# A minibinder for the Pseudonocardiaceae plasmid replication, integration and excision activator

The target is the plasmid replication, integration and excision activator from Pseudonocardiaceae.

Target sequence: MAIPAGHRFPITFDELFPQGFFVISVERGKDWVDGKSRDAVDKVSGRPVWVVQGTDPSAKGKNTGQVVKIAAEVQPVPPEVLAGTPFRPAVFTGLKVTPYVKDNWVTYTVWADEMVSPQQASRRGGSSPKSDGGSGQVAA

Starting binder: SNFSPKQEKKLKFIFMGLFFDYLNGDITKKEAKKEFRQYLIDNGFPQEYLDKFDAAITAYKKANGLIDDDDDDDDD

Here is the predicted structure of the unmutated complex.
């Protein structure tokens, strides 16, 4: 088996974030080259890299943020807040993970094609849970 | 008086971490609020952010069809 370093393995949103994902910030990705900070560009697509920081409710640890990187020409816009909360629920399409070793632990870089609202994700009719036989798809 | 963007971002991470620890049953609502209050004190944030914690629980449970069954137990 010869999987190259940096390979991006597809994964579904529900598998990676079974309790959803809540956006806190979107920032321009940066690289450090020769001691200088520069705007990051995705080597695969040639597009600007955007860093989405947020919270994964299924993760453990109070100070552990979750990062999702998006390669896009235009800065992704965070979805609207859930009314009465500071939380911005998001769904990512085209999720991929790249495993690597950091300090003797397997760590994952998370890539996505788009960030959309849960409502937009439902309207696109992604993978339905499986209630076959009709349009009676239940939210939740 | 004003907080840096990094301080506010960290505040949001702490808020959400305690919020979901409570919702997952790892800690009680009272324990979550006590810890959040201590964080606010230690970092000089206004105490009225605790009111947002209670409001967020109610709004989140309503939005997800959950029963809000334990908030009155914390009145004392």
């Amino acid at each position: 088996m010869a999987i190259p370093a940096g390979h991006r393995f597809p994964i579904t949103f529900d598998e990676l974030f079974p309790q959803g994902f809540f956006v806190i910030s979107v920032e321009r990705g940066k690289d450090w080259v020769d001691g200088k900070s520069r705007d990051a560009v995705d080597k695969v697509s040639g597009r600007p890299v955007w860093v989405v920081q947020g919270t994964d409710p299924s993760a453990k640890g109070k100070n552990t943020g979750q990062v999702v990187k998006i390669a896009a020409e235009v800065q992704p816009v965070p979805p609207e807040v859930l009314a009465g909360t500071p939380f911005r629920p998001a769904v990512f399409t085209g999720l991929k993970v790249t495993p690597y070793v950091k300090d003797n632990w397997v760590t994952y870089t998370v890539w996505a094609d788009e960030m959309v609202s849960p409502q937009q994700a439902s309207r696109r009719g992604g993978s339905s849970p499986k209630s076959d036989g009709g349009s009676g798809q239940v939210a939740a | 008086s004003n907080f840096s963007p990094k301080q506010e971002k960290k505040l949001k991470f702490i808020f959400m971490g305690l919020f979901f620890d409570y919702l997952n049953g790892d800690i009680t609502k009272k324990e979550a609020k006590k810890e959040f209050r201590q964080y606010l004190i230690d970092n000089g944030f206004p105490q009225e952010y605790l009111d947002k914690f209670d409001a967020a629980i109610t709004a989140y449970k309503k939005a997800n069809g959950l029963i809000d069954d334990d908030d009155d137990d914390d009145d004392d």

All structures and outcomes here are computational predictions, not experimental measurements.

## Helix 1 and the rim along helix 3

Binding is evaluated for F15L+L18F, which is predicted to hurt it. In the starting design, our template, binder Phe15 rests on target Pro86 and Phe87, while Leu18 only grazes target Lys62. The variant has no reliable docking, so losing the Phe15 ring is only a plausible cause.

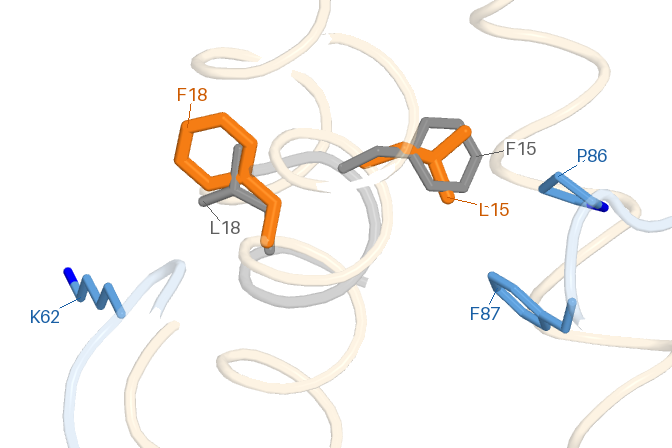
F15L+L18F near target Lys62, Pro86 and Phe87, with old side chains gray, new ones orange and target residues blue. In every panel, a dashed line is a polar contact in that particular model; the text follows the consensus of the predictions, so the two can differ.

The predicted consequence of K52I is preserved binding. Binder Lys52, on helix 3, has no stable contact, and isoleucine merely brushes target Pro86, while binder Phe13 loses touch with target Gly54. The template stays.

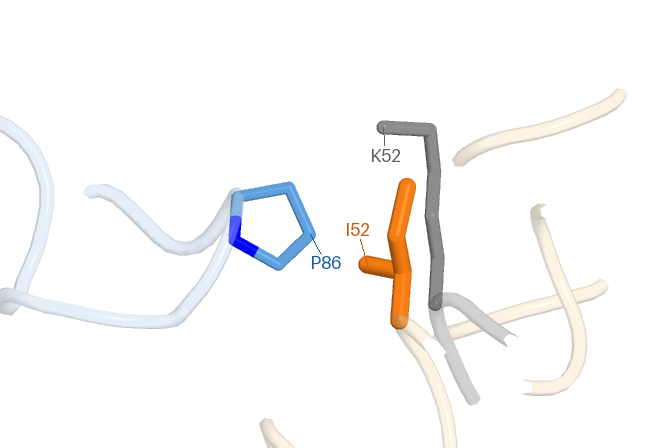
K52I beside target Pro86.

For the N24I+A59Q variant, the modelled interface binds worse and cannot be placed with confidence. Binder Asn24 had skimmed target Gln19 and Pro57, and Ala59 had sat against target Gly84. That close backbone approach may leave little room for glutamine.

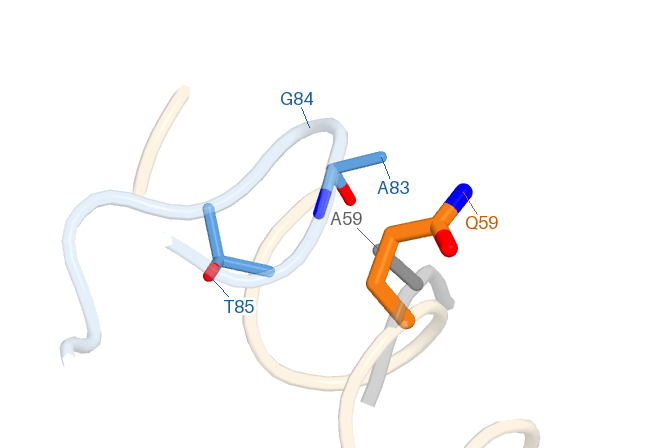
A59Q by target Ala83, Gly84 and Thr85.

F13M+A63M is predicted to hurt binding, again leaving the pose uncertain. Binder Phe13 lies across target Ile24, Gln53, Gly54 and Gly65, and Ala63 meets target Leu82. Glycines expose a flat surface that should suit a ring better than flexible methionine, though either substitution could be responsible.

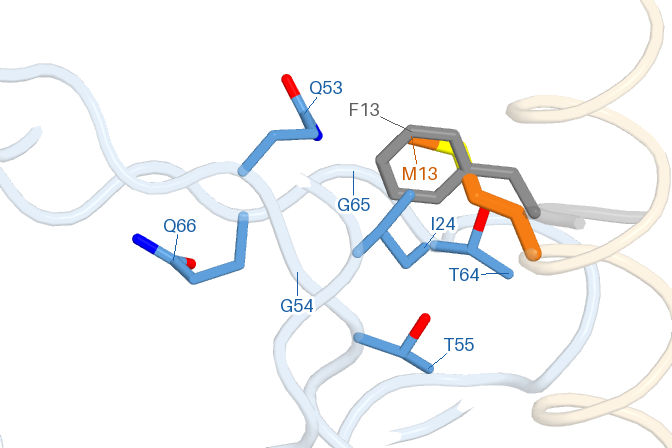
F13M among target Ile24, Gln53, Gly54 and Gly65.

With E48K+A56S, predicted binding strengthens, and this becomes the template. Binder residue 48 stays off the target, and Ser56 touches target Thr85 as alanine did. Binder Lys52 now reaches target Pro86, while Glu35 loses its salt bridge to target Lys62. These shifts do not clearly explain the gain.

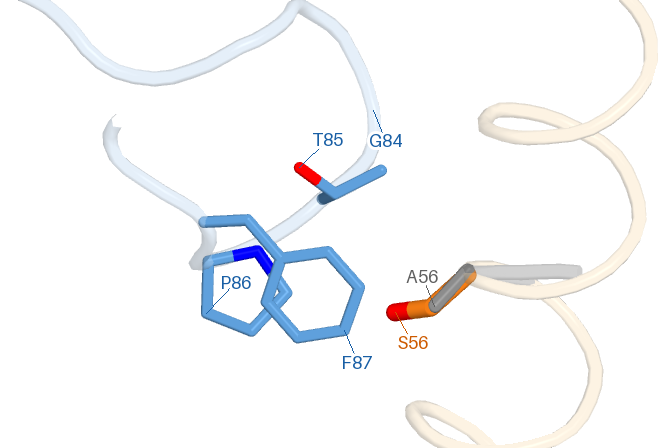
A56S beside target Thr85, Pro86 and Phe87.

## The target-facing side of helix 1

The M16P+F20E design is predicted to bind far worse, with no credible pose. Binder Met16 had nestled among target Phe22, Ile24, Thr55 and Phe87, and Phe20 against target Phe22, Thr55 and Pro57. Proline likely disrupts the helix, and glutamate brings charge to a largely nonpolar patch.

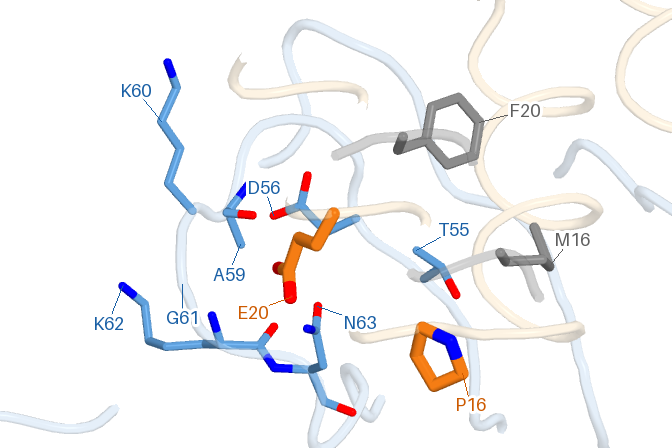
M16P+F20E laid onto the template's pose, near target Thr55, Asp56 and Lys60.

K9R+A59N is predicted to hurt binding badly, and the docking becomes unreliable. Binder Lys9 lies on target Ile24, pairs with Glu27 and hydrogen-bonds to Gln53. Arginine keeps the charge but may not fit that geometry, while asparagine may crowd target Gly84.

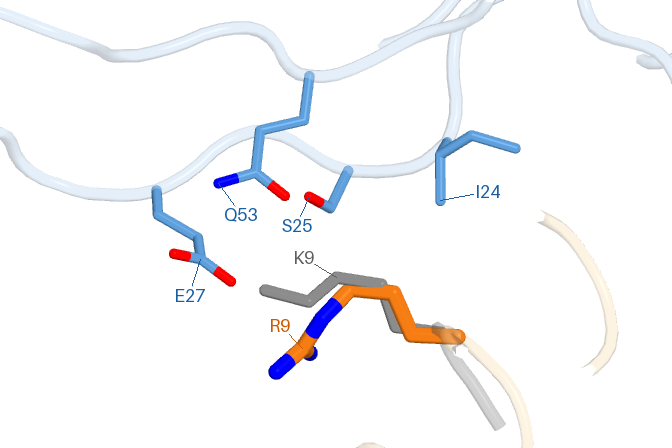
K9R near target Ile24, Glu27 and Gln53.

The computed consequence of K9R+D26T is weakened binding, also without a dependable pose. Threonine cannot reproduce the salt bridge from binder Asp26, in a loop, to target Lys60. Arginine at 9 is suspect, but it has not been tested alone.

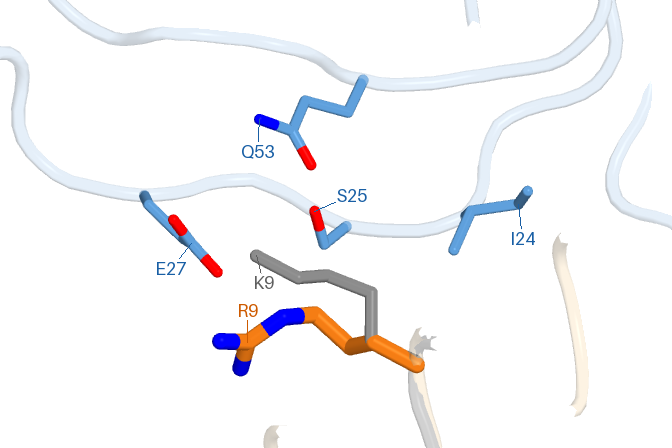
K9R laid onto the template's pose, near target Ile24, Glu27 and Gln53.

For K12R+F13L, the modelled interface binds worse. Binder Arg12 touches target Ile24 as lysine did, but Leu13 keeps only Ile24, giving up Gln53, Gly54 and Gly65. Binder Lys9 also loses its hydrogen bond to target Gln53, and Lys52 leaves target Pro86. Leucine seems too short to cover the ring's footprint.

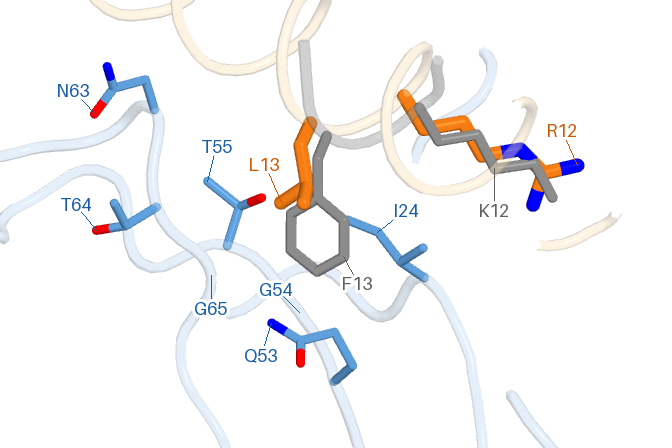
K12R+F13L by target Ile24, Gln53, Gly54 and Gly65.

F13Y+D26S+K52Y is predicted to hurt binding severely, with no trustworthy placement. It adds a hydroxyl to the binder's snug ring at 13, removes the charge that pairs with target Lys60, and puts a bulky ring by target Pro86. Their effects cannot be separated.

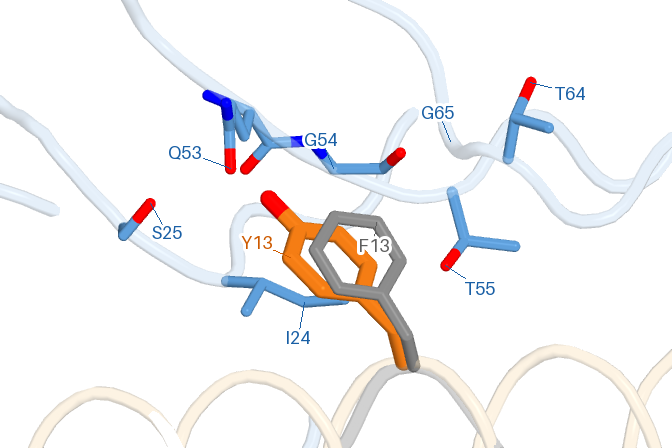
F13Y laid onto the template's pose, near target Ile24, Gln53, Gly54 and Gly65.

The predicted consequence of K12M is strengthened binding. Binder Lys12 touched only target Ile24, whereas methionine also reaches Pro86 and Phe87. A flexible, uncharged side chain appears well suited to joining the target's strand and loop into one hydrophobic contact surface. Binder Glu35 also regains target Lys62, and this design becomes the template.

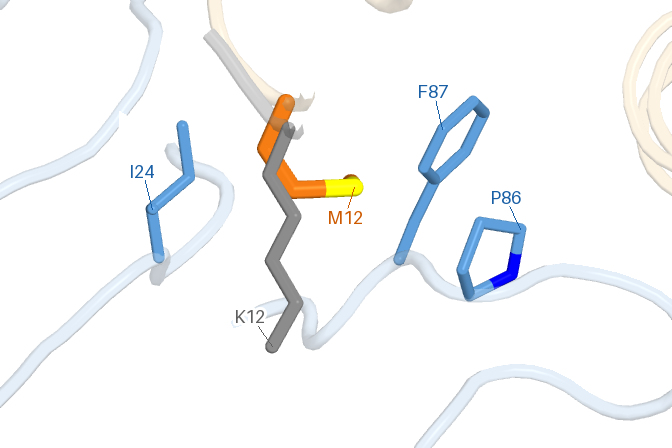
K12M with target Ile24, Pro86 and Phe87.

For F15W+G17V+F20N, the modelled interface binds far worse and has no well-defined pose. The binder's ring on target Pro86 and Phe87 grows, the ring on target Phe22 and Pro57 disappears, and Gly17, which had no lasting contact, becomes branched. Lost packing at 20 is a reasonable suspect.

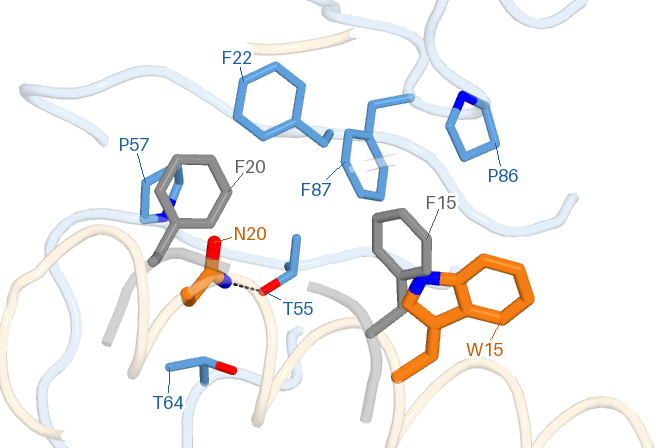
F15W+F20N near target Phe22, Pro57, Pro86 and Phe87.

F20E+D26N is also predicted to hurt binding badly, leaving the docking unresolved. Glutamate replaces the binder's ring against target Phe22 and Pro57, and asparagine neutralizes the partner of target Lys60. Every polar replacement of Phe20 accompanies a large loss, although always alongside other substitutions.

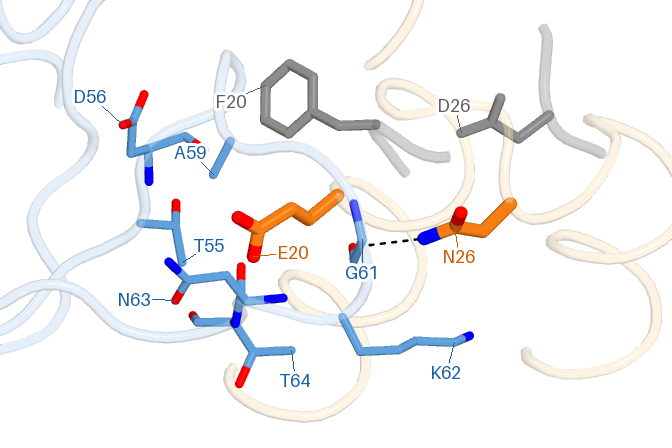
F20E+D26N near target Thr55, Asp56 and Lys62.

## The edges and center of the contact patch

With A55K, predicted binding is preserved and the template is unchanged. Alanine and lysine at this binder position both just skim target Gly84, so the longer chain can probably extend into solvent.

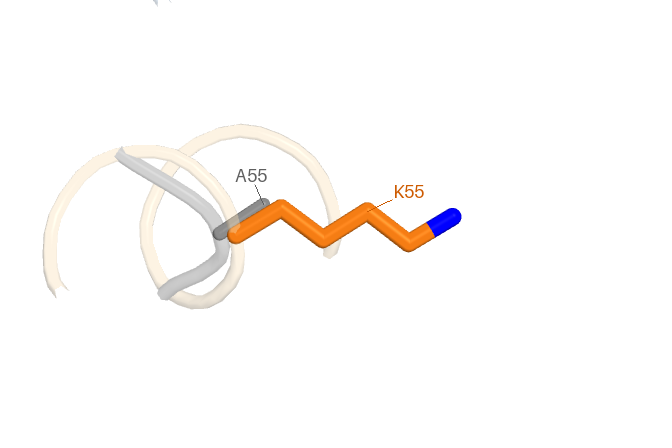
A55K, with no target residue close enough to be drawn.

The F13W design is predicted to bind worse. Binder Trp13 meets the same target residues as phenylalanine, namely Ile24, Gln53, Gly54 and Gly65, so the contacts alone do not explain the loss. Since this substitution stands alone, it suggests the site needs a particular ring shape, and extra area does not help.

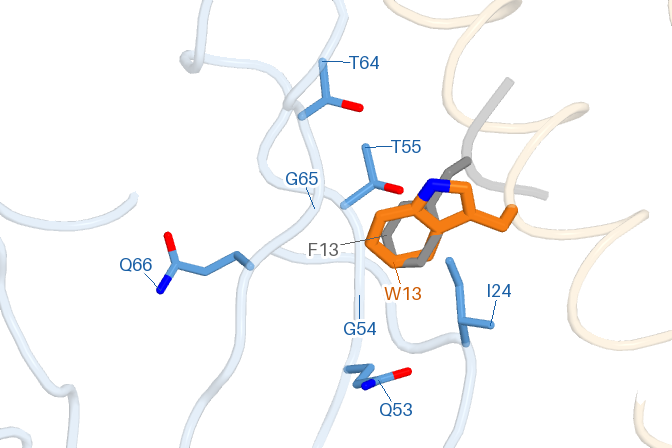
F13W against target Ile24, Gln53, Gly54 and Gly65.

D21M+N24L+A59V is predicted to hurt binding. Binder Met21 trades a salt bridge with target Lys62 for packing on Gly61 and Lys62. Leu24 settles on target Pro57, which asparagine had only skimmed, and Val59 touches target Thr85 as well as Gly84. The added packing may not repay the lost ion pair, or valine may be too bulky.

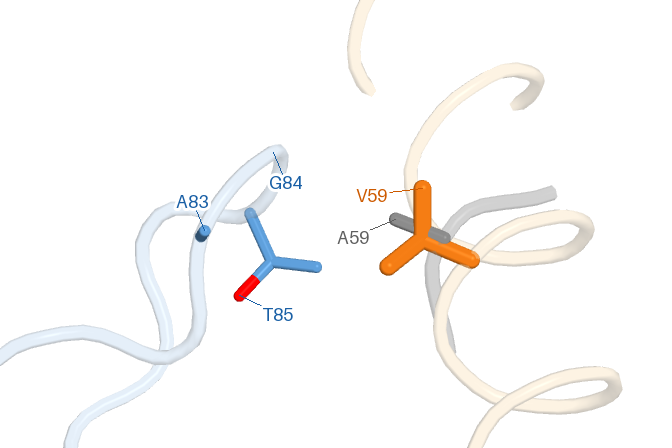
A59V beside target Ala83, Gly84 and Thr85.

The computed consequence of K10N+M16Q+K52I is strengthened binding, making this the template. Binder Gln16 no longer packs against target Phe22, but keeps Ile24, Thr55 and Phe87 and adds a hydrogen bond to Thr55. Asn10 gives up a faint contact with target Asn63, Ile52 lies on target Pro86 as lysine did, and Phe20 gains target Phe87. K52I was neutral on the starting design, so glutamine, with methionine's reach and a polar tip, is an attractive but unproven explanation.

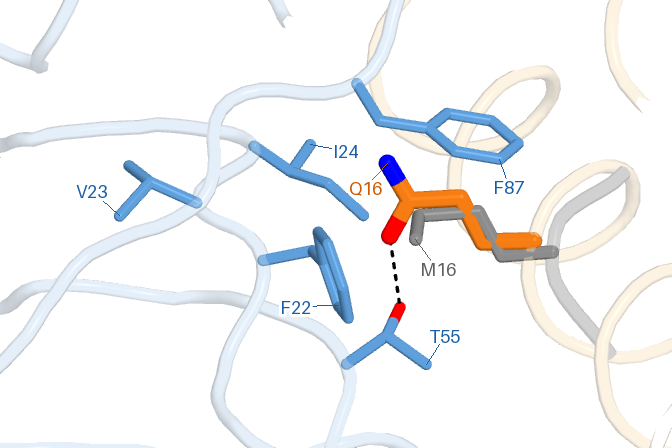
M16Q among target Phe22, Ile24, Thr55 and Phe87.

For L23M+T58V, the modelled interface binds better, and the design is kept. Neither binder position holds a steady contact before or after. Binder Ser56 gains target Phe87, while Phe20 loses it and Tyr60 loses target Leu82. The helices may settle differently, but the contacts give no clear cause.

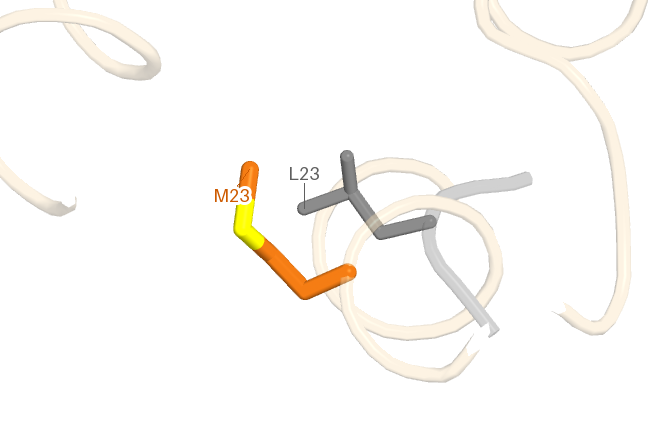
L23M, with no target residue close enough to be drawn.

## What the target wants

That last design is the best overall, with a confidently modelled interface and far better predicted binding than the start. It carries K10N+K12M+M16Q+L23M+E48K+K52I+A56S+T58V.

Final binder: SNFSPKQEKNLMFIFQGLFFDYMNGDITKKEAKKEFRQYLIDNGFPQKYLDIFDASIVAYKKANGLIDDDDDDDDD

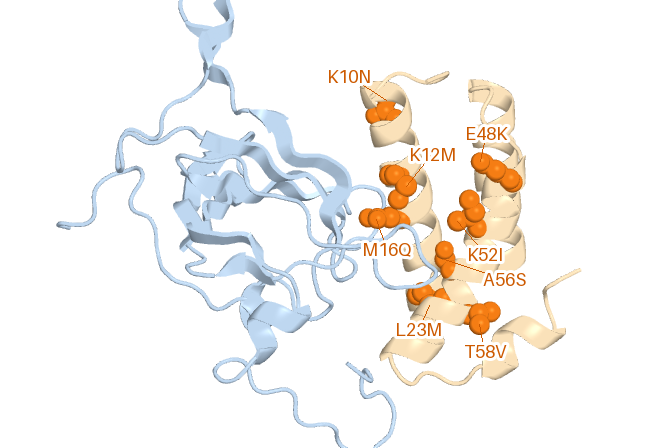
The final complex, with the target pale blue, the binder pale orange and side chains that differ from the start as orange spheres.

The predictions favor a binder whose first helix spans the target's strands and its Pro86–Phe87 loop. Binder position 13 wants phenylalanine over target Ile24, Gln53, Gly54 and Gly65, and position 12 favors methionine linking Ile24 to the loop. In the best model, binder Phe15 and Phe19 cover target Phe87, and Phe20 covers target Phe22 and Pro57.

Polar groups appear welcome where they have partners. Binder Lys9 engages target Glu27 and Gln53, Gln16 hydrogen-bonds to target Thr55 and the Phe22 backbone, and Asn24 to the backbone of target Pro57.

Along helix 3, the favored design keeps small binder residues at 56, 59 and 63 against the target loop from Leu82 to Phe87, with Ile52 on target Pro86 and Tyr60 on target Phe22. Position 55 tolerates lysine.

The clearest thing to avoid is tryptophan at binder position 13. From combined substitutions, and so less certainly, the predictions also disfavor other replacements of Phe13 or Phe15, proline at 16, polar residues at 20, arginine at 9, anything larger than alanine at 59, and removal of the acids at 21 and 26.